Interviewer: Which surface of the target does the binder cover?

Designer: Two short helices and nearby loops on a LysM domain-containing protein from Asteraceae. One stretch is rich in lysine, while the other exposes hydrophobic side chains. All structures and binding outcomes here are computed, not measured.

Interviewer: The target sequence is: MTTIEGRTVSLDFTIPVPFCSSVVGVKSGDTCFGIAQKFKMSSEFFDIINPNLNCNKLFIGEWICVDGL

The starting antibody Fv is: VH: QVQLVQSGAEVKKPGASVKVSCKASGYSGRPAAIHWVRQAPGQGLEWMGETILKVPFSTYNEKFKGKATMTRDTSTSTAYMELSSLRSEDTAVYYCTIGFFGSYDENYWGQGTLVTVSS VL: DIVMTQTPLSLSVTPGQPASISCRSSQSLLYSDGDNFLEWYLQKPGQSPKLLIYKASNRASGVPDRFSGSGSGTGFTLKISRVEAEDVGVYYCFQWYGSDNTFGGGTKLEIK

Numbering runs sequentially along each chain. Binder residues carry HC or LC, for heavy or light chain; other residues are the target's. Are HC F to W at position 57, G to P at 102 and Y to F at 104 likely to make the binder stickier?

Designer: No, likely less sticky. HC W57 still touches E44 and I48, but in CDR-H3, proline loses the backbone hydrogen bond to F39, and phenylalanine lacks the hydroxyl to bond with K38's backbone. Either loss could matter. The starting design remains the incumbent.

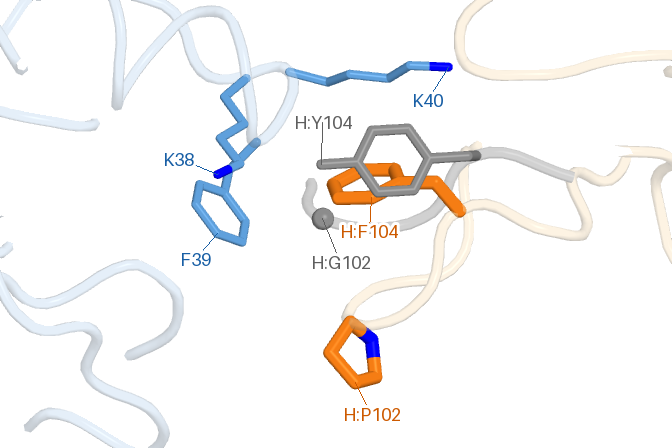
HC Y104F and G102P beside K38, F39 and K40, with old side chains gray, new ones orange and target residues blue. These views use one predicted model apiece and draw its polar contacts as dashes; some don't hold up in repeat predictions, and the text doesn't count them.

Interviewer: What follows from HC F to A at 101, with LC F to Y at 37 and E to D at 39?

Designer: Decline, predicted to be large, with no dependable pose. In the incumbent, HC F101 contacts K40, M41 and F45, LC F37 lies against Q37 and K38, and LC E39 pairs with K40. Shorter side chains may fall short.

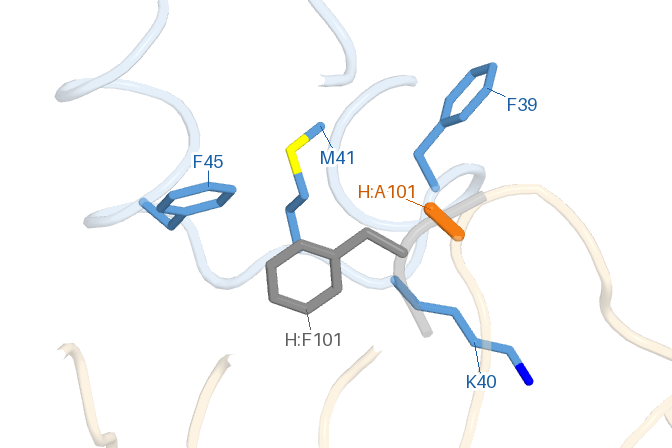
HC F101A with F39, K40, M41 and F45.

Interviewer: Consider LC F to D at 37 and W to N at 96. Do they raise, lower or preserve binding?

Designer: They lower predicted binding sharply, leaving the placement uncertain. These CDR-L1 and CDR-L3 rings cover Q37, K38 and K40. Small polar replacements probably cannot shelter those long side chains.

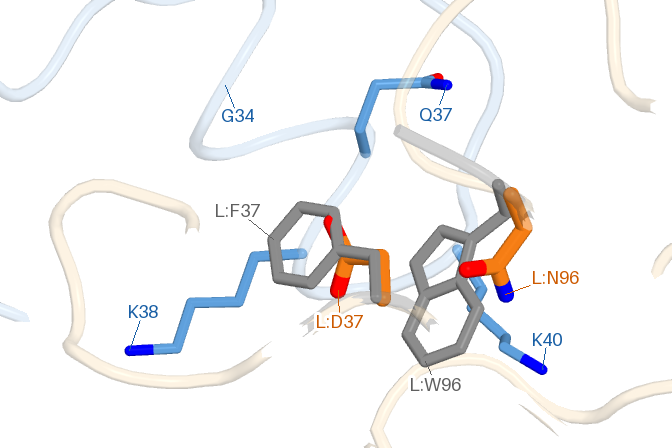
LC W96N and F37D overlaid on the incumbent's pose, near Q37, K38 and K40.

Interviewer: Rank HC G to D at 102 plus LC Y to W at 31 against the incumbent.

Designer: The incumbent is predicted to bind far more strongly; the candidate has no reliable pose. LC Y31 hydrogen-bonds to D30 and I35's backbone, which bulkier tryptophan may not manage. The aspartate could also disturb the contact with F39.

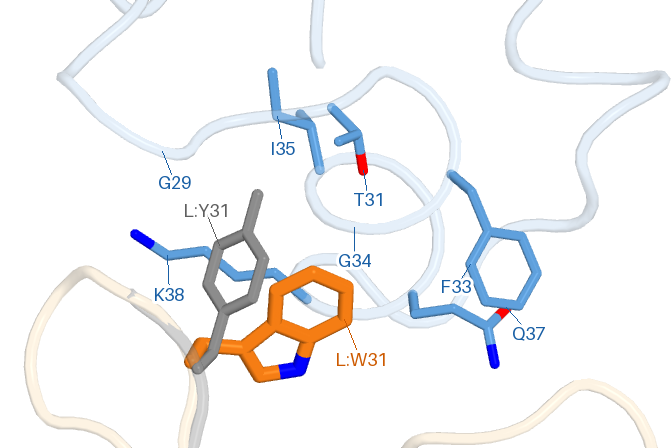
LC Y31W overlaid on the incumbent's pose, near G34, I35 and K38.

Interviewer: What is your verdict on HC F to L at both 57 and 101, with LC Y to F at 31?

Designer: Very unfavourable; predicted binding falls and the pose is unresolved. The leucines offer less surface for I48 and F45, and LC F31 lacks tyrosine's hydrogen-bonding hydroxyl. I cannot separate those effects.

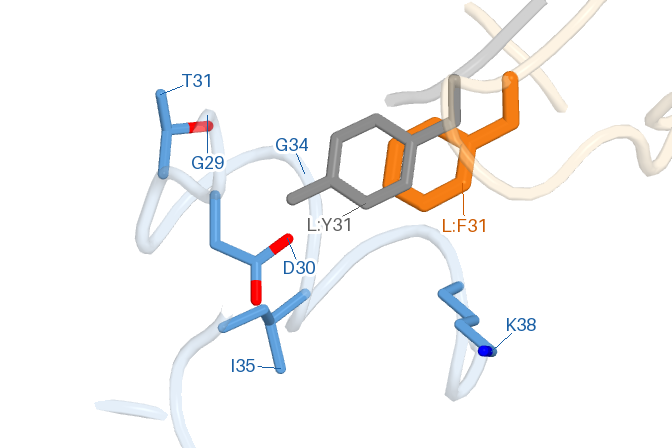
LC Y31F with D30, G34, I35 and K38.

Interviewer: Would HC P to R at 31 and LC G to N at 98 make it stickier?

Designer: No, likely much less sticky, with no convincing placement. HC P31, in CDR-H1, rests against F45, and LC G98 bonds to Q37 through its backbone. Larger side chains might crowd either site.

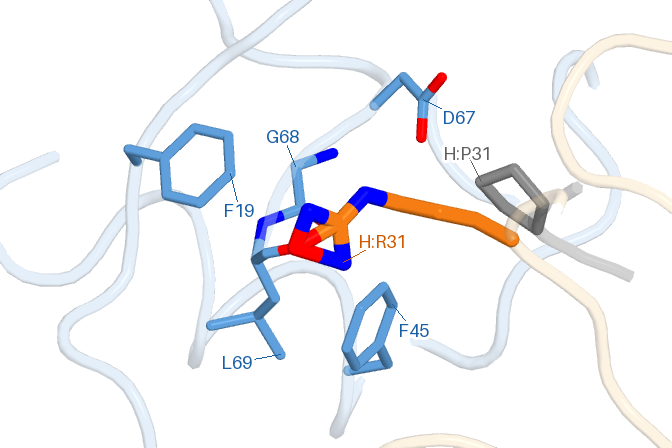
HC P31R with F45, D67, G68 and L69.

Interviewer: A verdict on HC F to A at 101 alone?

Designer: Decline, as modelled. Alanine gives up K40, M41 and F45, merely grazing F39, V66 and D67, so it seems too small, even though HC T59 gains a hydrogen bond to E44. The earlier candidate containing this mutation fares worse still, suggesting its LC mutations add harm.

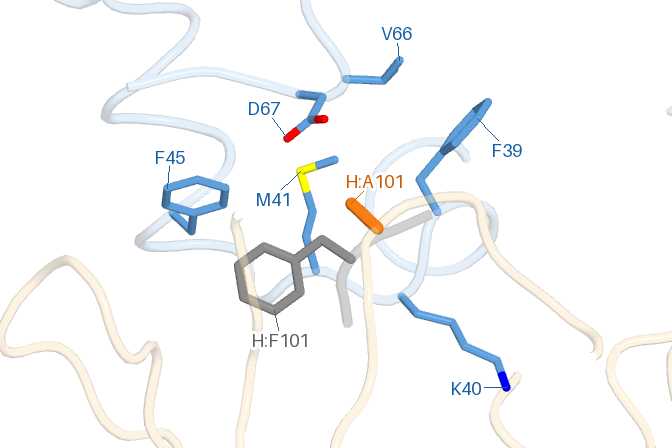
HC F101A with K40, M41, F45, V66 and D67.

Interviewer: Do HC F to W at 57 and LC G to Y at 98 raise, lower or preserve binding?

Designer: They lower it greatly in the prediction, and no trustworthy pose emerges. HC W57 reaches E44 and I48 in the first candidate, so I suspect the tyrosine crowds the backbone contact with Q37, though neither mutation is isolated.

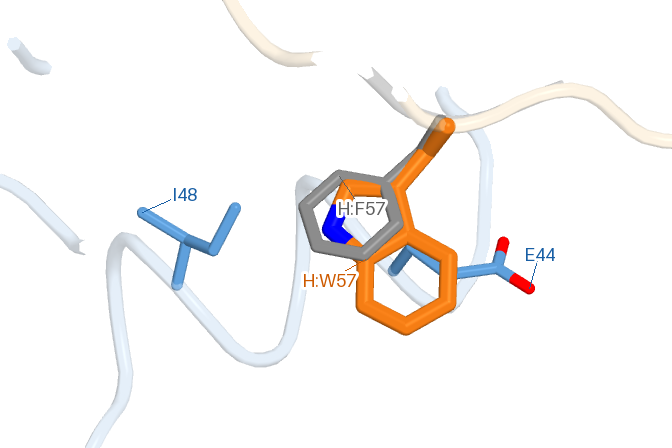
HC F57W overlaid on the incumbent's pose, near E44 and I48.

Interviewer: How do HC Y to W at 104 and LC W to Y at 96 rank against the incumbent?

Designer: The candidate appears stronger in the prediction, and becomes the incumbent. HC W104 keeps the hydrogen bond to K38's backbone and now lies against F39 and K40. LC Y96 trades a hydrogen bond to Q37 for packing, keeping its own backbone bond there and its K40 contact. The rings may fit better this way round, but they share the credit.

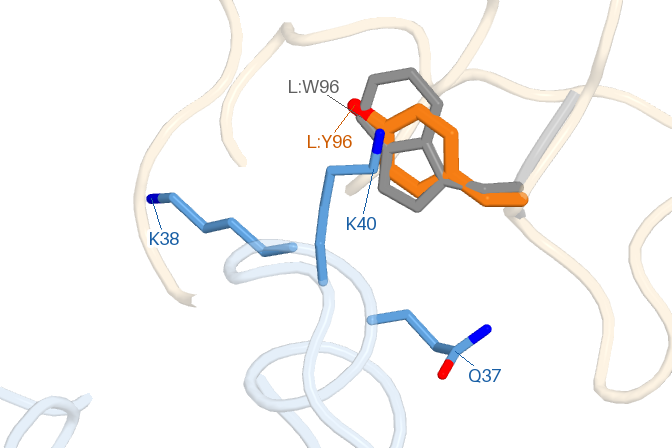
LC W96Y with Q37, K38 and K40.

Interviewer: Your verdict on LC Y to N at 31, Y to H at 96 and N to I at 101?

Designer: Strongly unfavourable for predicted binding, with the pose in doubt. LC N101 only brushes Q37, but the tyrosines make extensive contact, from D30 to K40. Smaller residues probably leave gaps.

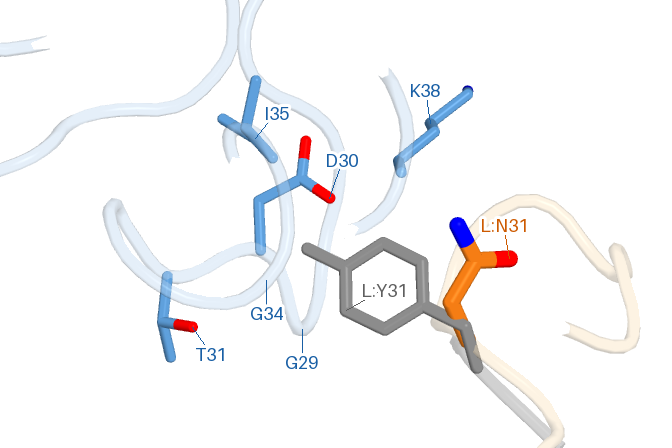
LC Y31N overlaid on the incumbent's pose, near D30, G34 and I35.

Interviewer: Is HC P to N at 31 likely to make the binder stickier?

Designer: Yes, likely stickier, and it is carried forward. In the incumbent, proline only skims F45, D67 and G68. Asparagine settles against F45 and hydrogen-bonds to D67 and G68's backbone, apparently using polar partners that proline's side chain cannot.

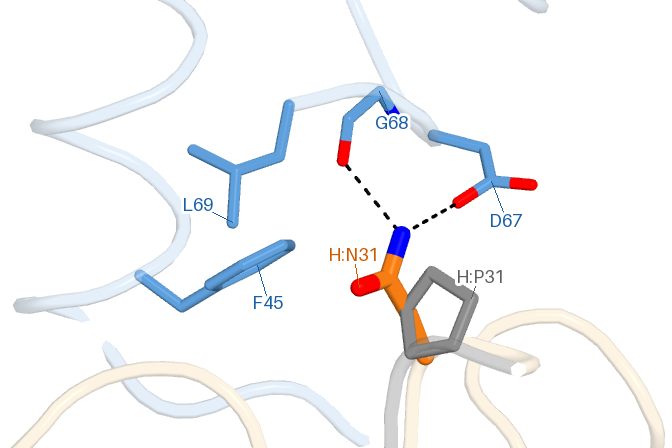
HC P31N with F45, D67, G68 and L69.

Interviewer: A verdict on HC V to F at 55, G to V at 99 and F to V at 101?

Designer: Improvement, as computed, giving a new incumbent. In CDR-H2, HC F55 extends valine's I48 contact to F45 and L69. HC V99 picks up K40, while HC V101 releases it, keeps M41 and F45, and adds D67. Broader hydrophobic coverage may explain the joint gain; HC 101 evidently need not be aromatic here.

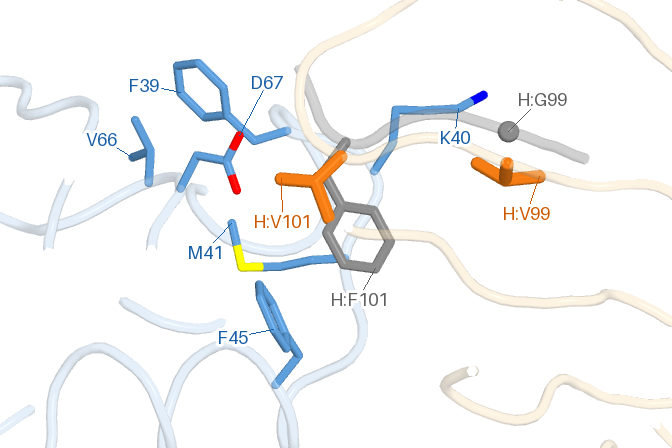
HC F101V and G99V with K40, M41, F45 and D67.

Interviewer: Does HC G to R at 102 raise, lower or preserve binding?

Designer: It roughly preserves predicted binding, so glycine stays. Arginine keeps the backbone bond to F39, reaches S22 and V66, and forms a salt bridge with D67. Meanwhile LC G98 loses its bond to Q37, perhaps offsetting those gains.

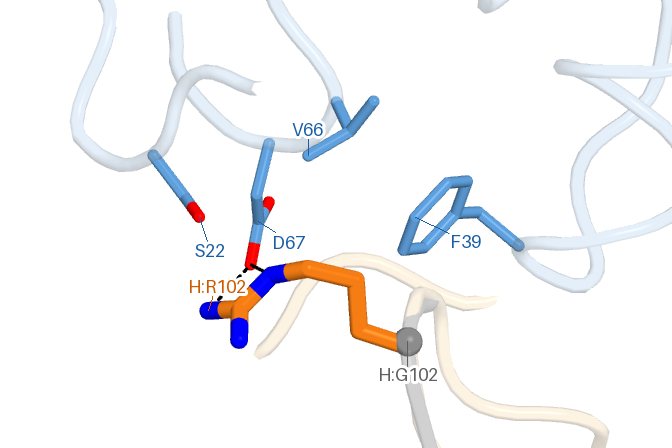
HC G102R with S22, F39, V66 and D67.

Interviewer: Rank HC N to R at 31 and S to T at 58, plus LC Y to F at 96, against the incumbent.

Designer: The incumbent is predicted to be far stronger. HC R31 bonds to the backbones of G68 and L69 but loses D67, and HC F55 slips off I48. HC T58 drops a faint E44 contact, while LC F96 keeps tyrosine's contacts. These shifts don't fully explain so large a fall.

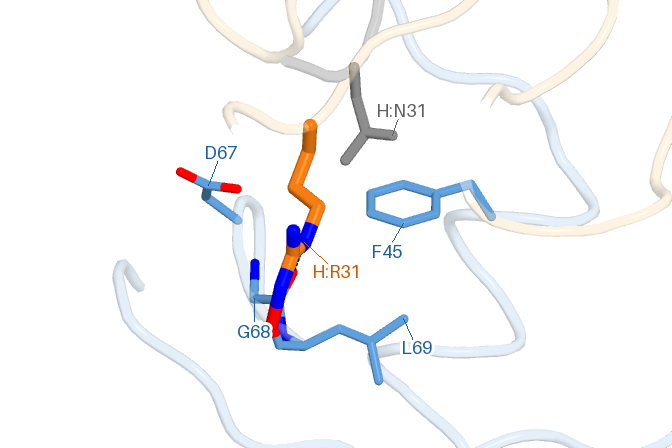
HC N31R with F45, D67, G68 and L69.

Interviewer: And your verdict on HC E to L at 50 and F to I at 55, with LC D to W at 33?

Designer: Very unfavourable; modelled binding drops and no firm pose remains. HC E50 hardly meets S42, so likelier causes are losing LC D33's salt bridge to K38 and the ring spanning F45, I48 and L69.

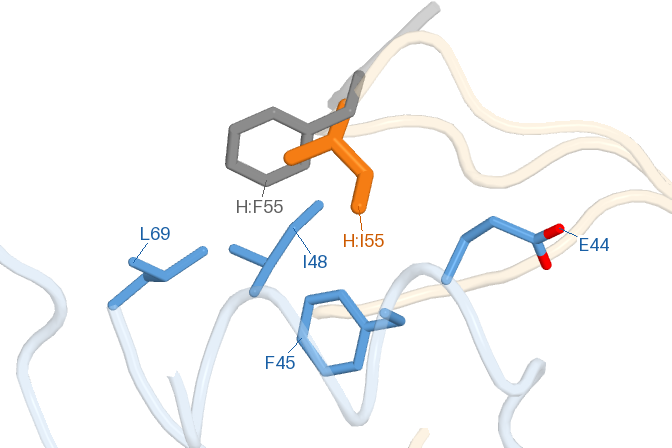
HC F55I overlaid on the incumbent's pose, near F45, I48 and L69.

Interviewer: Which design comes out best overall?

Designer: The one carrying HC P to N at 31, V to F at 55, G to V at 99, F to V at 101 and Y to W at 104, plus LC W to Y at 96. It is predicted to bind far better than the start, with a confidently modelled interface.

Its sequence is: VH: QVQLVQSGAEVKKPGASVKVSCKASGYSGRNAAIHWVRQAPGQGLEWMGETILKFPFSTYNEKFKGKATMTRDTSTSTAYMELSSLRSEDTAVYYCTIVFVGSWDENYWGQGTLVTVSS VL: DIVMTQTPLSLSVTPGQPASISCRSSQSLLYSDGDNFLEWYLQKPGQSPKLLIYKASNRASGVPDRFSGSGSGTGFTLKISRVEAEDVGVYYCFQYYGSDNTFGGGTKLEIK

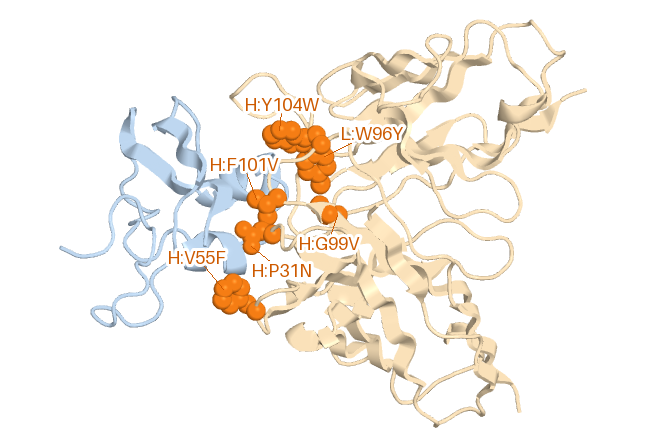
The final complex, target pale blue and binder pale orange, with side chains that differ from the start as orange spheres.

Interviewer: What does this target want from a binder?

Designer: The predictions favor hydrophobic cover over M41, F45, I48 and L69, from rings at HC 55 and 57 and something larger than alanine at HC 101, with asparagine at HC 31 bonding to D67 and G68. Around Q37, K38 and K40, they favor aromatics at HC 104 and LC 31, 37 and 96, with LC D33 and E39 pairing with the lysines.

Keep the backbone bonds from HC 102 to F39 and LC 98 to Q37. Avoid shrinking the LC aromatics, enlarging LC G98, or placing proline at HC 102 or arginine at HC 31, although those warnings all come from combined mutations.